# Designing a nanobody against F0F1 ATP synthase subunit gamma

The target is F0F1 ATP synthase subunit gamma from Betaproteobacteria.

Target sequence: MSQRREIEAQLALYDDLSGILGAMRSFALAELHRISRREEAQQEVVRVLAQALQDVAPFQPPPEPALVDVWLLLGSVRGFCGSFNEDVVRAWRAKGGQRQPLIVVGERLAATMPEQASLFPVAGADGGLDAAAAIDRILAAFDAARRNVGQTCGLLACLRDEDGVRWQRLLPLPVKTAPAGAPPLMYEQPLVVAAGVSEHFLFHQLLALVLRSIRIENRQRLMQMENALHHLEQGSDELARRRNRLRQEEIVEEIEVITGMRGGMR

Starting nanobody, numbered sequentially: EVQLVESGGGLVQAGGSLGLSCSASGLTVSESWTGWYRQAPGKQREFVARIFTEGITKYADTVKGRFTISRDNAKNTVYLQMNSLKPEDTAVYYCSSQRLAGEPYWGQGTLVTVSS

Folding the sequences together gives this model.
Amino acid sequence: MSQRREIEAQLALYDDLSGILGAMRSFALAELHRISRREEAQQEVVRVLAQALQDVAPFQPPPEPALVDVWLLLGSVRGFCGSFNEDVVRAWRAKGGQRQPLIVVGERLAATMPEQASLFPVAGADGGLDAAAAIDRILAAFDAARRNVGQTCGLLACLRDEDGVRWQRLLPLPVKTAPAGAPPLMYEQPLVVAAGVSEHFLFHQLLALVLRSIRIENRQRLMQMENALHHLEQGSDELARRRNRLRQEEIVEEIEVITGMRGGMR
Amino acid sequence: EVQLVESGGGLVQAGGSLGLSCSASGLTVSESWTGWYRQAPGKQREFVARIFTEGITKYADTVKGRFTISRDNAKNTVYLQMNSLKPEDTAVYYCSSQRLAGEPYWGQGTLVTVSS
């Protein structure tokens, strides 16, 4: 009796958990679709700005070589995303980053990181709507890291991508030597135009990376929820079979009592 | 001015329990990374526990399962509950709190002695 009631209580719990995980899966899927559309639009903005950056390159001084790289690690704000944050930590260790100034985006990544003296924590973005505020926080942390180092700094980003972790250089900006040709038509302030294009390019590059990181985070979360739902279904089936066996045994015992076939049994 | 004031230290027998408090003023603990470090005589200061702005917690391996960090936002206070204490836990315990992209602030410390 208590064993069968315990199984029935577990089945009810599994039904409740399946409902919660199903709702969480639906939310993760909606976020995945929303972020994907934003990311696609952002990729086009980056493409346009990359061309503009190339067009204004002759009017800027050559970038100073970076003596020290500040490393930017993009992690998650929320959990239940598989090995998303651990993959980033593993890549950081493998690249040998323990001596580099480090910006860590997202508290779940920060909680996974080993303790380190040169860590600049940044609150991450939950979704596309607050991604721009996250860029401002990253840039402020970069400024703080540069002041701490006191040298010309590059910026090297690390994020979990579709097939693993990807590294991407953000500073110095990617400027190629253009072939000789007619300069683009500009008004009377080419250095002001070039500085503006460079700032917009960096900002929108960062925004594209943050959106991609959020999209992959949500993809991992969706996969985890689908795995959890599958395991709950298997567990429910096993418990239901065990309940049915116990019920059959109880029915047999009742029949034996009613018919007197167990006379003297204890 | 930011101040962190630890309290709750003292002498306790091995296997016993002790609760530490860190009361903050000049910063908001719910908007900071706040935690505990300890320093035994002749040793380097080591990480014990931290609570993040969203309530995520992190523990050193040596204290996992025995220590619990928690936060009361209304009192602007962070707590460290220490259970199953060992002589190796004897140290000065420091509260530390850090805003985003800033240097950490430190309290003056509170002594915890665990006798065998």
């Amino acid at each position: 009796m208590s064993q069968r009631r315990e199984i029935e209580a577990q089945l009810a719990l599994y039904d409740d958990l399946s409902g919660i995980l199903g709702a969480m899966r639906s939310f993760a899927l909606a976020e995945l679709h929303r972020i994907s559309r934003r990311e696609e639009a952002q990729q086009e903005v980056v493409r346009v700005l990359a061309q503009a950056l190339q067009d204004v390159a002759p009017f800027q001084p050559p970038p100073e070589p970076a003596l020290v790289d500040v490393w930017l690690l993009l992690g998650s704000v929320r959990g239940f995303c598989g090995s998303f944050n651990e993959d980033v930590v593993r890549a950081w260790r493998a690249k040998g980053g323990q001596r580099q100034p480090l910006i860590v985006v997202g508290e779940r990544l920060a909680a996974t990181m080993p303790e380190q003296a040169s860590l600049f924590p940044v609150a991450g973005a939950d979704g596309g709507l607050d991604a721009a505020a996250a860029i401002d926080r990253i840039l402020a942390a970069f400024d703080a890291a540069r002041r701490n180092v006191g040298q010309t700094c590059g910026l090297l980003a690390c994020l979990r991508d579709e097939d693993g972790v990807r590294w991407q250089r953000l500073l110095p900006l990617p400027v190629k030597t253009a072939p000789a040709g007619a300069p683009p038509l500009m008004y009377e302030q080419p250095l002001v135009v070039a500085a503006g294009v460079s700032e917009h390019f960096l900002f929108h590059q960062l925004l594209a990376l943050v959106l991609r990181s959020i999209r992959i985070e949500n993809r991992q979360r969706l996969m985890q929820m689908e795995n959890a739902l599958h395991h709950l279904e298997q567990g429910s089936d096993e418990l239901a079979r065990r309940r049915n066996r116990l019920r059959q045994e109880e029915i047999v015992e009742e029949i034996e009592v009613i018919t007197g076939m167990r006379g003297g049994m204890r | 001015e930011v101040q962190l004031v630890e309290s709750g230290g003292g002498l306790v027998q091995a296997g016993g329990s002790l609760g530490l408090s860190c009361s903050a003023s000049g910063l908001t603990v719910s908007e900071s990374w706040t935690g505990w470090y300890r320093q035994a005589p002749g040793k380097q200061r080591e990480f014990v526990a931290r609570i993040f702005t969203e309530g995520i917690t992190k523990y050193a391996d040596t204290v996992k399962g025995r220590f619990t960090i928690s936060r009361d936002n209304a009192k602007n206070t962070v707590y460290l509950q220490m259970n199953s204490l060992k002589p190796e836990d004897t140290a000065v315990y420091y509260c530390s709190s850090q805003r985003l992209a800033g240097e950490p602030y430190w309290g003056q410390g509170t002594l915890v002695t665990v006798s065998s």

All structures and changes in binding described here are predictions, not measurements.

## Trial 1

Problem: What do Arg50Lys in the binder's CDR2 loop and Leu100Phe in its CDR3 loop do to the starting design?

Solution: The modelled interaction gets much stronger, and this variant becomes the baseline. Lys50 preserves the salt bridge to target Glu115, which gains a hydrogen bond from the binder's framework Tyr37. Phe100 keeps leucine's contacts with target Pro121 and Val122 and also reaches Ala123. The broader ring may cover this nonpolar stretch better, though either replacement could contribute.

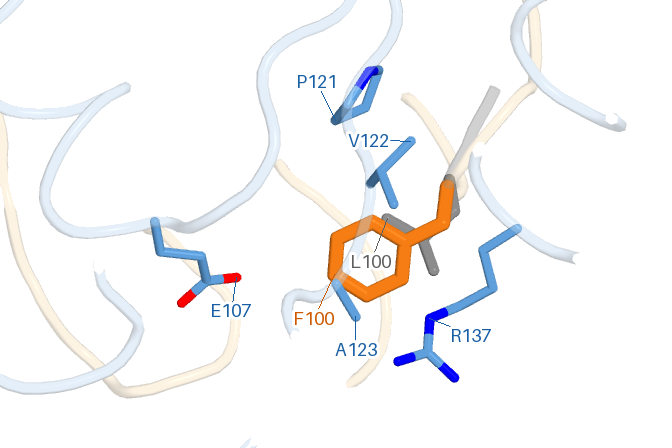
Leu100Phe beside target Pro121, Val122 and Ala123, with the old side chain gray, the new one orange and target residues blue. The close-ups each come from a single predicted structure, whose polar contacts are dashed; the text counts only contacts that most of the models share.

## Trial 2

Problem: How does the binder respond to Thr53Gly in CDR2 and Gly102Asp in CDR3?

Solution: It scores far below the baseline, with no reliable bound arrangement. Thr53 hydrogen-bonds to target Glu107 through both backbone and side chain; glycine removes the hydroxyl and may loosen the loop. Asp102 adds charge where glycine only grazes target Phe120 and Pro121.

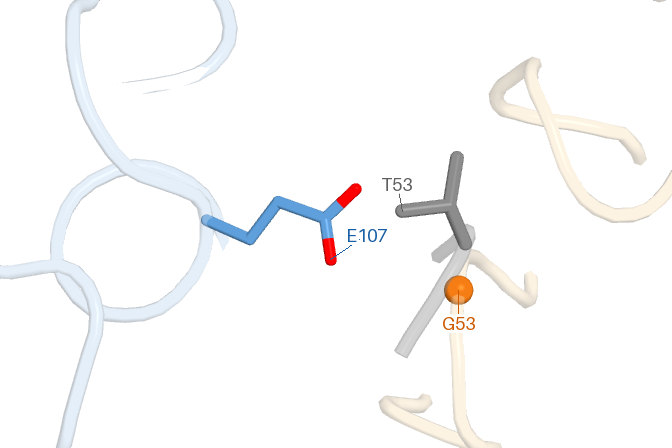
Thr53Gly near target Glu107, overlaid on the baseline pose.

## Trial 3

Problem: What follows from Ile56Leu in CDR2 together with Phe100Leu?

Solution: The pair is predicted to diminish binding. Residue 56 trades contacts with target Glu107 and Arg108 for Ala111, while Leu100 retains target Pro121 and Ala123 but loses Val122. Both positions stay hydrophobic, which suggests that shape matters too.

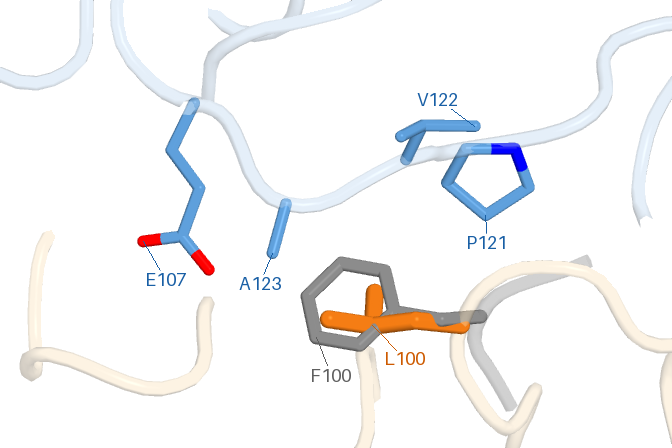
Phe100Leu beside target Pro121, Val122 and Ala123.

## Trial 4

Problem: How do Thr53Trp in CDR2 and Gln98Val in CDR3 fare?

Solution: They score far below the baseline, and the binder cannot be placed with confidence. Tryptophan puts a bulky ring where threonine's hydroxyl meets target Glu107. Gln98 rests against target Pro121 and hydrogen-bonds to the backbone of Leu119, a bond valine's side chain cannot make. Losing either polar link could explain the drop.

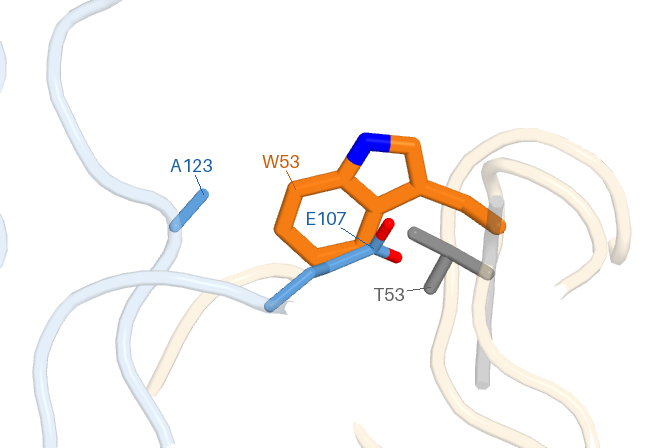
Thr53Trp with target Glu107 and Ala123.

## Trial 5

Problem: What happens with a serine in each of these loops, through Ile56Ser and Arg99Ser?

Solution: Predicted binding diminishes sharply, leaving the complex's geometry uncertain. Small, polar serine probably cannot reproduce isoleucine's fit against target Glu107 and Arg108. Arg99 only brushes target Pro121, so its contacts say little about its share of the loss.

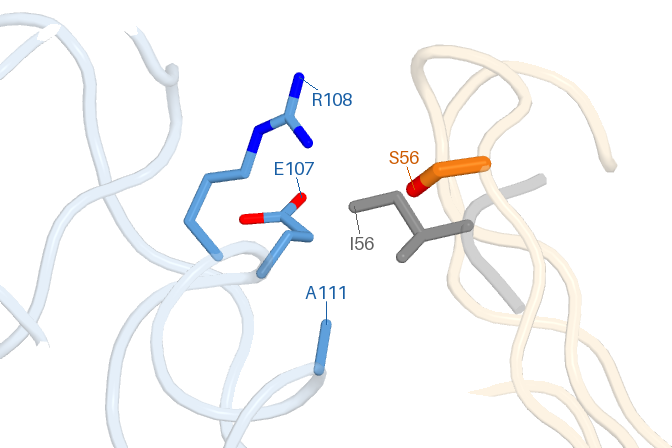
Ile56Ser near target Glu107, Arg108 and Ala111.

## Trial 6

Problem: What is the effect of Phe52Leu in CDR2 combined with Gln98Trp?

Solution: The variant scores far below the baseline and yields no dependable pose. Phe52 lies against target Glu107, Ala110 and Ala111, a helical surface that leucine may cover less well. Tryptophan may be too large to take over glutamine's bond to the target's Leu119 backbone.

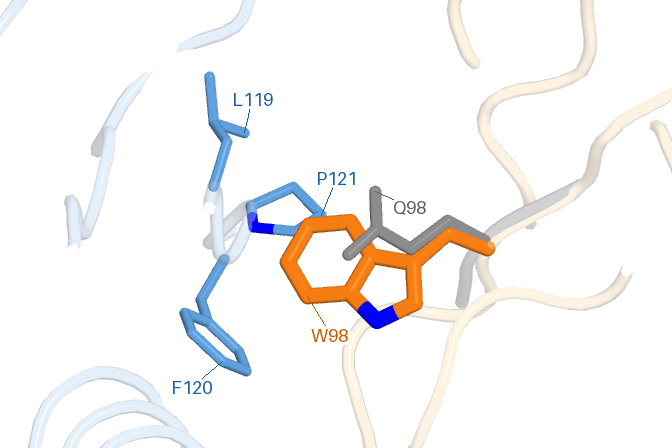
Gln98Trp overlaid on the baseline pose, beside target Leu119, Phe120 and Pro121.

## Trial 7

Problem: Where do the neighboring CDR3 replacements Phe100Ser and Ala101Leu lead?

Solution: The modelled interaction gets much weaker, with no trustworthy placement. Serine gives up the ring covering target Pro121 to Ala123. Ala101 fits against target Ala140 and Ala141 while its backbone hydrogen-bonds to that of Pro121, so leucine may crowd a tight space.

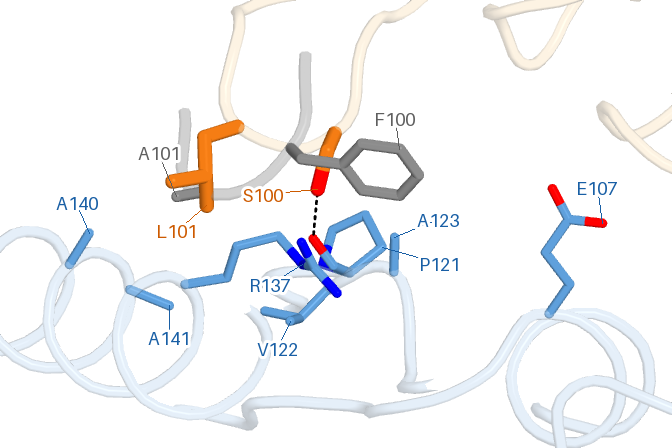
Phe100Ser and Ala101Leu among target Pro121, Val122, Ala123, Ala140 and Ala141.

## Trial 8

Problem: How does Trp33Asn in CDR1, paired with Phe100Trp, compare with the baseline?

Solution: It scores far below, and its position on the target is unresolved. Trp33 hydrogen-bonds to target Glu107 and also touches Ala110, Leu119 and Pro121, spanning helix and strand. Asparagine is probably too short for this, and Trp100 may fit the target's Pro121 stretch less well than phenylalanine.

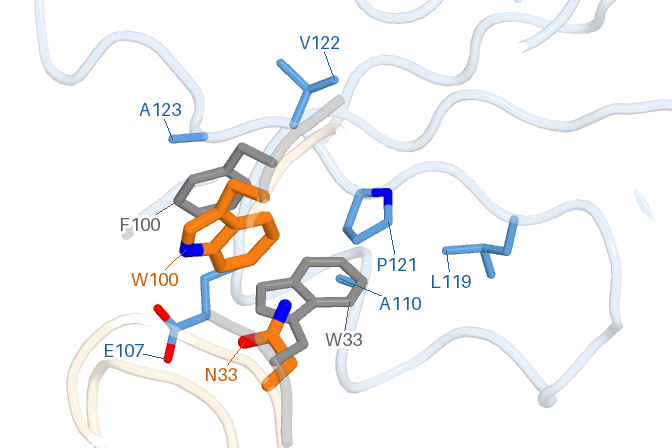
Trp33Asn and Phe100Trp with target Glu107, Ala110, Leu119 and Pro121.

## Trial 9

Problem: What comes of introducing hydroxyl groups with Ile56Thr and Phe100Tyr?

Solution: The modelled interaction gets weaker. Tyr100 keeps the contacts with target Pro121 to Ala123 and adds a hydrogen bond to Glu107. However, Thr56 only skims target Arg108 and Ala111, whereas isoleucine presses against Glu107 and Arg108. The lost packing may outweigh the new bond.

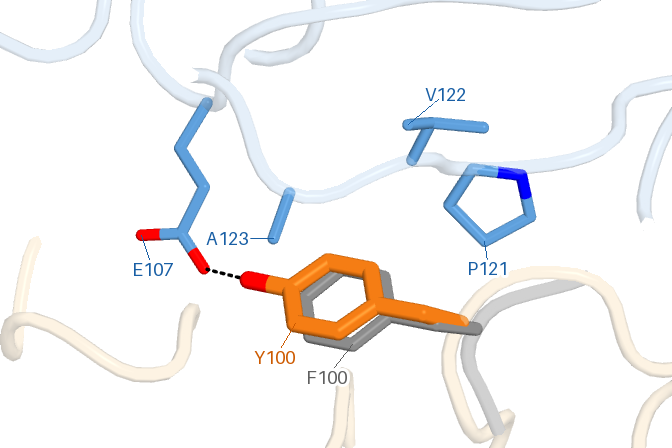
Phe100Tyr beside target Glu107, Pro121, Val122 and Ala123.

## Trial 10

Problem: What do Phe52Tyr in CDR2 and Gly102Glu in CDR3 do together?

Solution: They are predicted to boost binding, and both enter the baseline. Tyr52 keeps the ring against target Glu107, Ala110 and Ala111 and adds a hydrogen bond to the Ala110 backbone. Like glycine, Glu102 hardly meets target Phe120 and Pro121. The new bond may help, but its effect is not isolated.

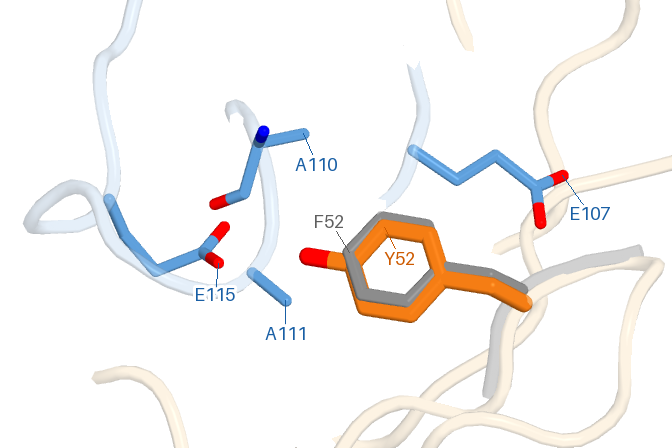
Phe52Tyr near target Glu107, Ala110 and Ala111.

## Trial 11

Problem: How does the new baseline respond to Ile56Glu and Phe100Trp?

Solution: Predicted binding diminishes greatly. Glu56 exchanges packing against target Arg108 for a salt bridge, and Trp100 adds target Glu107 to phenylalanine's contacts. Elsewhere, binder Tyr52 loses its bond to target Ala110, though binder Glu54 no longer sits near the like charge of target Glu107. The interface may shift unfavorably, but these contacts do not explain so large a loss.

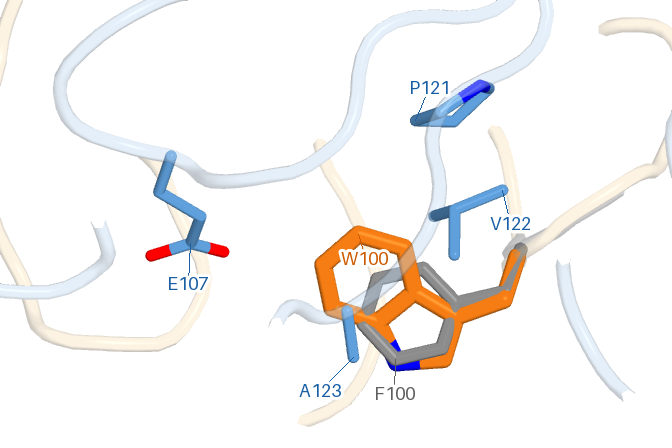
Phe100Trp with target Glu107, Pro121, Val122 and Ala123.

## Trial 12

Problem: What if Phe100Leu and Glu102Gly restore the starting CDR3?

Solution: The modelled interaction gets far weaker. Leu100 again misses target Val122, Gly102 lacks even glutamate's light contact with the target, and binder Ala101 loses target Ala140. Together, these changes suggest a less snugly seated loop.

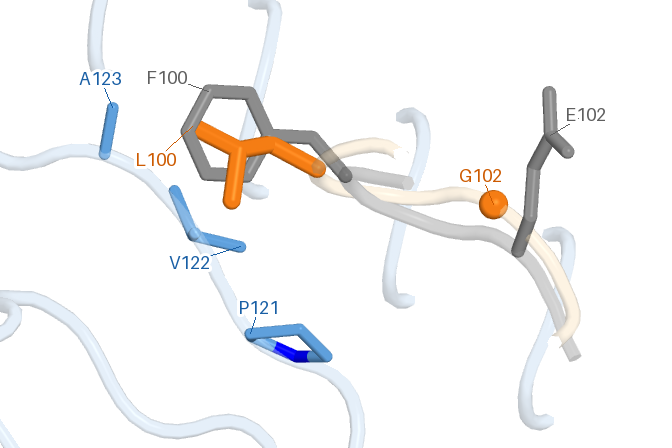
Phe100Leu and Glu102Gly with target Pro121, Val122 and Ala123.

## Trial 13

Problem: What results from Tyr52Asn in CDR2 and Ala101Pro in CDR3?

Solution: The variant scores far below the baseline, and no convincing complex emerges. Asparagine removes the ring lying against target Glu107, Ala110 and Ala111. Proline lacks a backbone amide hydrogen and constrains the loop, so it may disrupt alanine's backbone pairing with target Pro121.

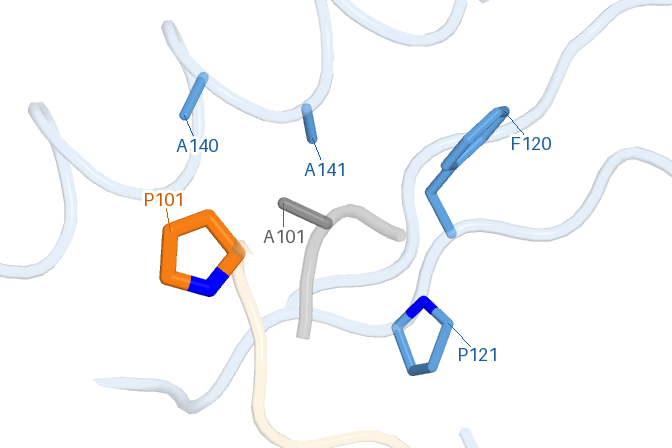
Ala101Pro near target Pro121, Ala140 and Ala141.

## Trial 14

Problem: How do Tyr52Phe in CDR2 and Glu103Asn in CDR3 affect the design?

Solution: It scores above the baseline, and both replacements are kept. Phe52 retains the packing but gives up the hydrogen bond to target Ala110, so that bond appears dispensable. Like glutamate, Asn103 touches target Phe120 and hydrogen-bonds to Asn148. Removing a negative charge beside binder Glu102 might help, but the contacts leave the gain unexplained.

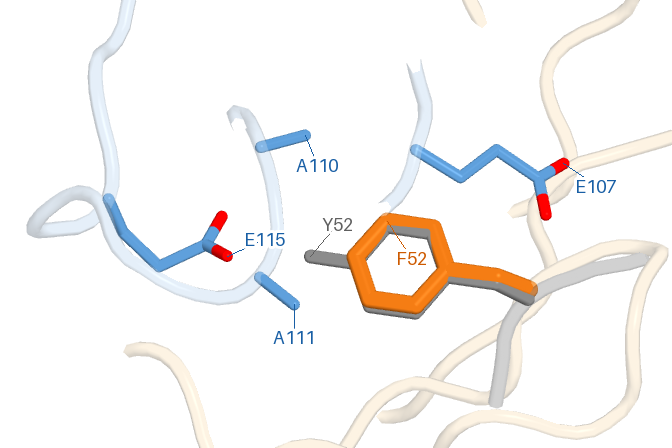
Tyr52Phe beside target Glu107, Ala110 and Ala111.

## What this target wants from a binder

The best design comes from trial 14. It carries Arg50Lys, Leu100Phe, Gly102Glu and Glu103Asn, scores far above the starting nanobody and has a confidently predicted interface.

Final sequence: EVQLVESGGGLVQAGGSLGLSCSASGLTVSESWTGWYRQAPGKQREFVAKIFTEGITKYADTVKGRFTISRDNAKNTVYLQMNSLKPEDTAVYYCSSQRFAENPYWGQGTLVTVSS

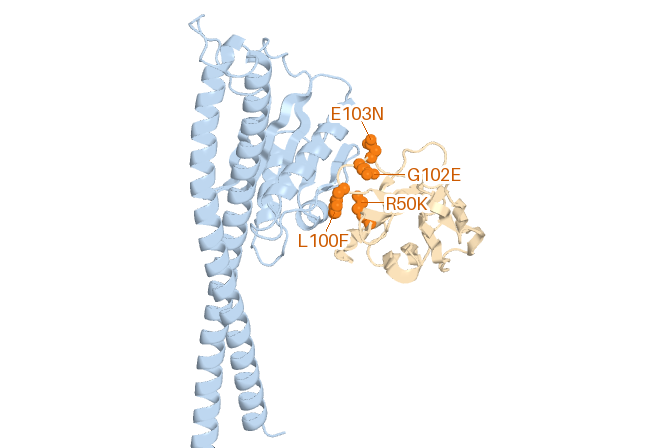
The final complex, with the target pale blue, the binder pale orange and side chains that differ from the start as orange spheres.

Because replacements come in pairs, preferences at single positions are inferences. Around the target's Glu107 helix, the predictions favor binder Trp33, an aromatic ring at 52, the small hydrogen-bonding Thr53 and the branched, nonpolar Ile56. Target Glu115 takes salt bridges from binder Lys50 and Lys58, supported by Tyr37 and Phe47, while target Arg108 pairs with binder Glu54.

Along the target's Leu119 to Ala123 stretch, the predictions favor binder Gln98 for its hydrogen bond, Phe100 for nonpolar coverage and the small Ala101 for backbone pairing, followed by Glu102 and a neutral amide at 103.

They disfavor designs that shrink the binder's rings at 33, 52 or 100, enlarge Phe100, replace Thr53, Ile56 or Gln98, or put leucine or proline at 101. An extra hydrogen bond or salt bridge is not enough to expect stronger binding when the existing fit changes with it.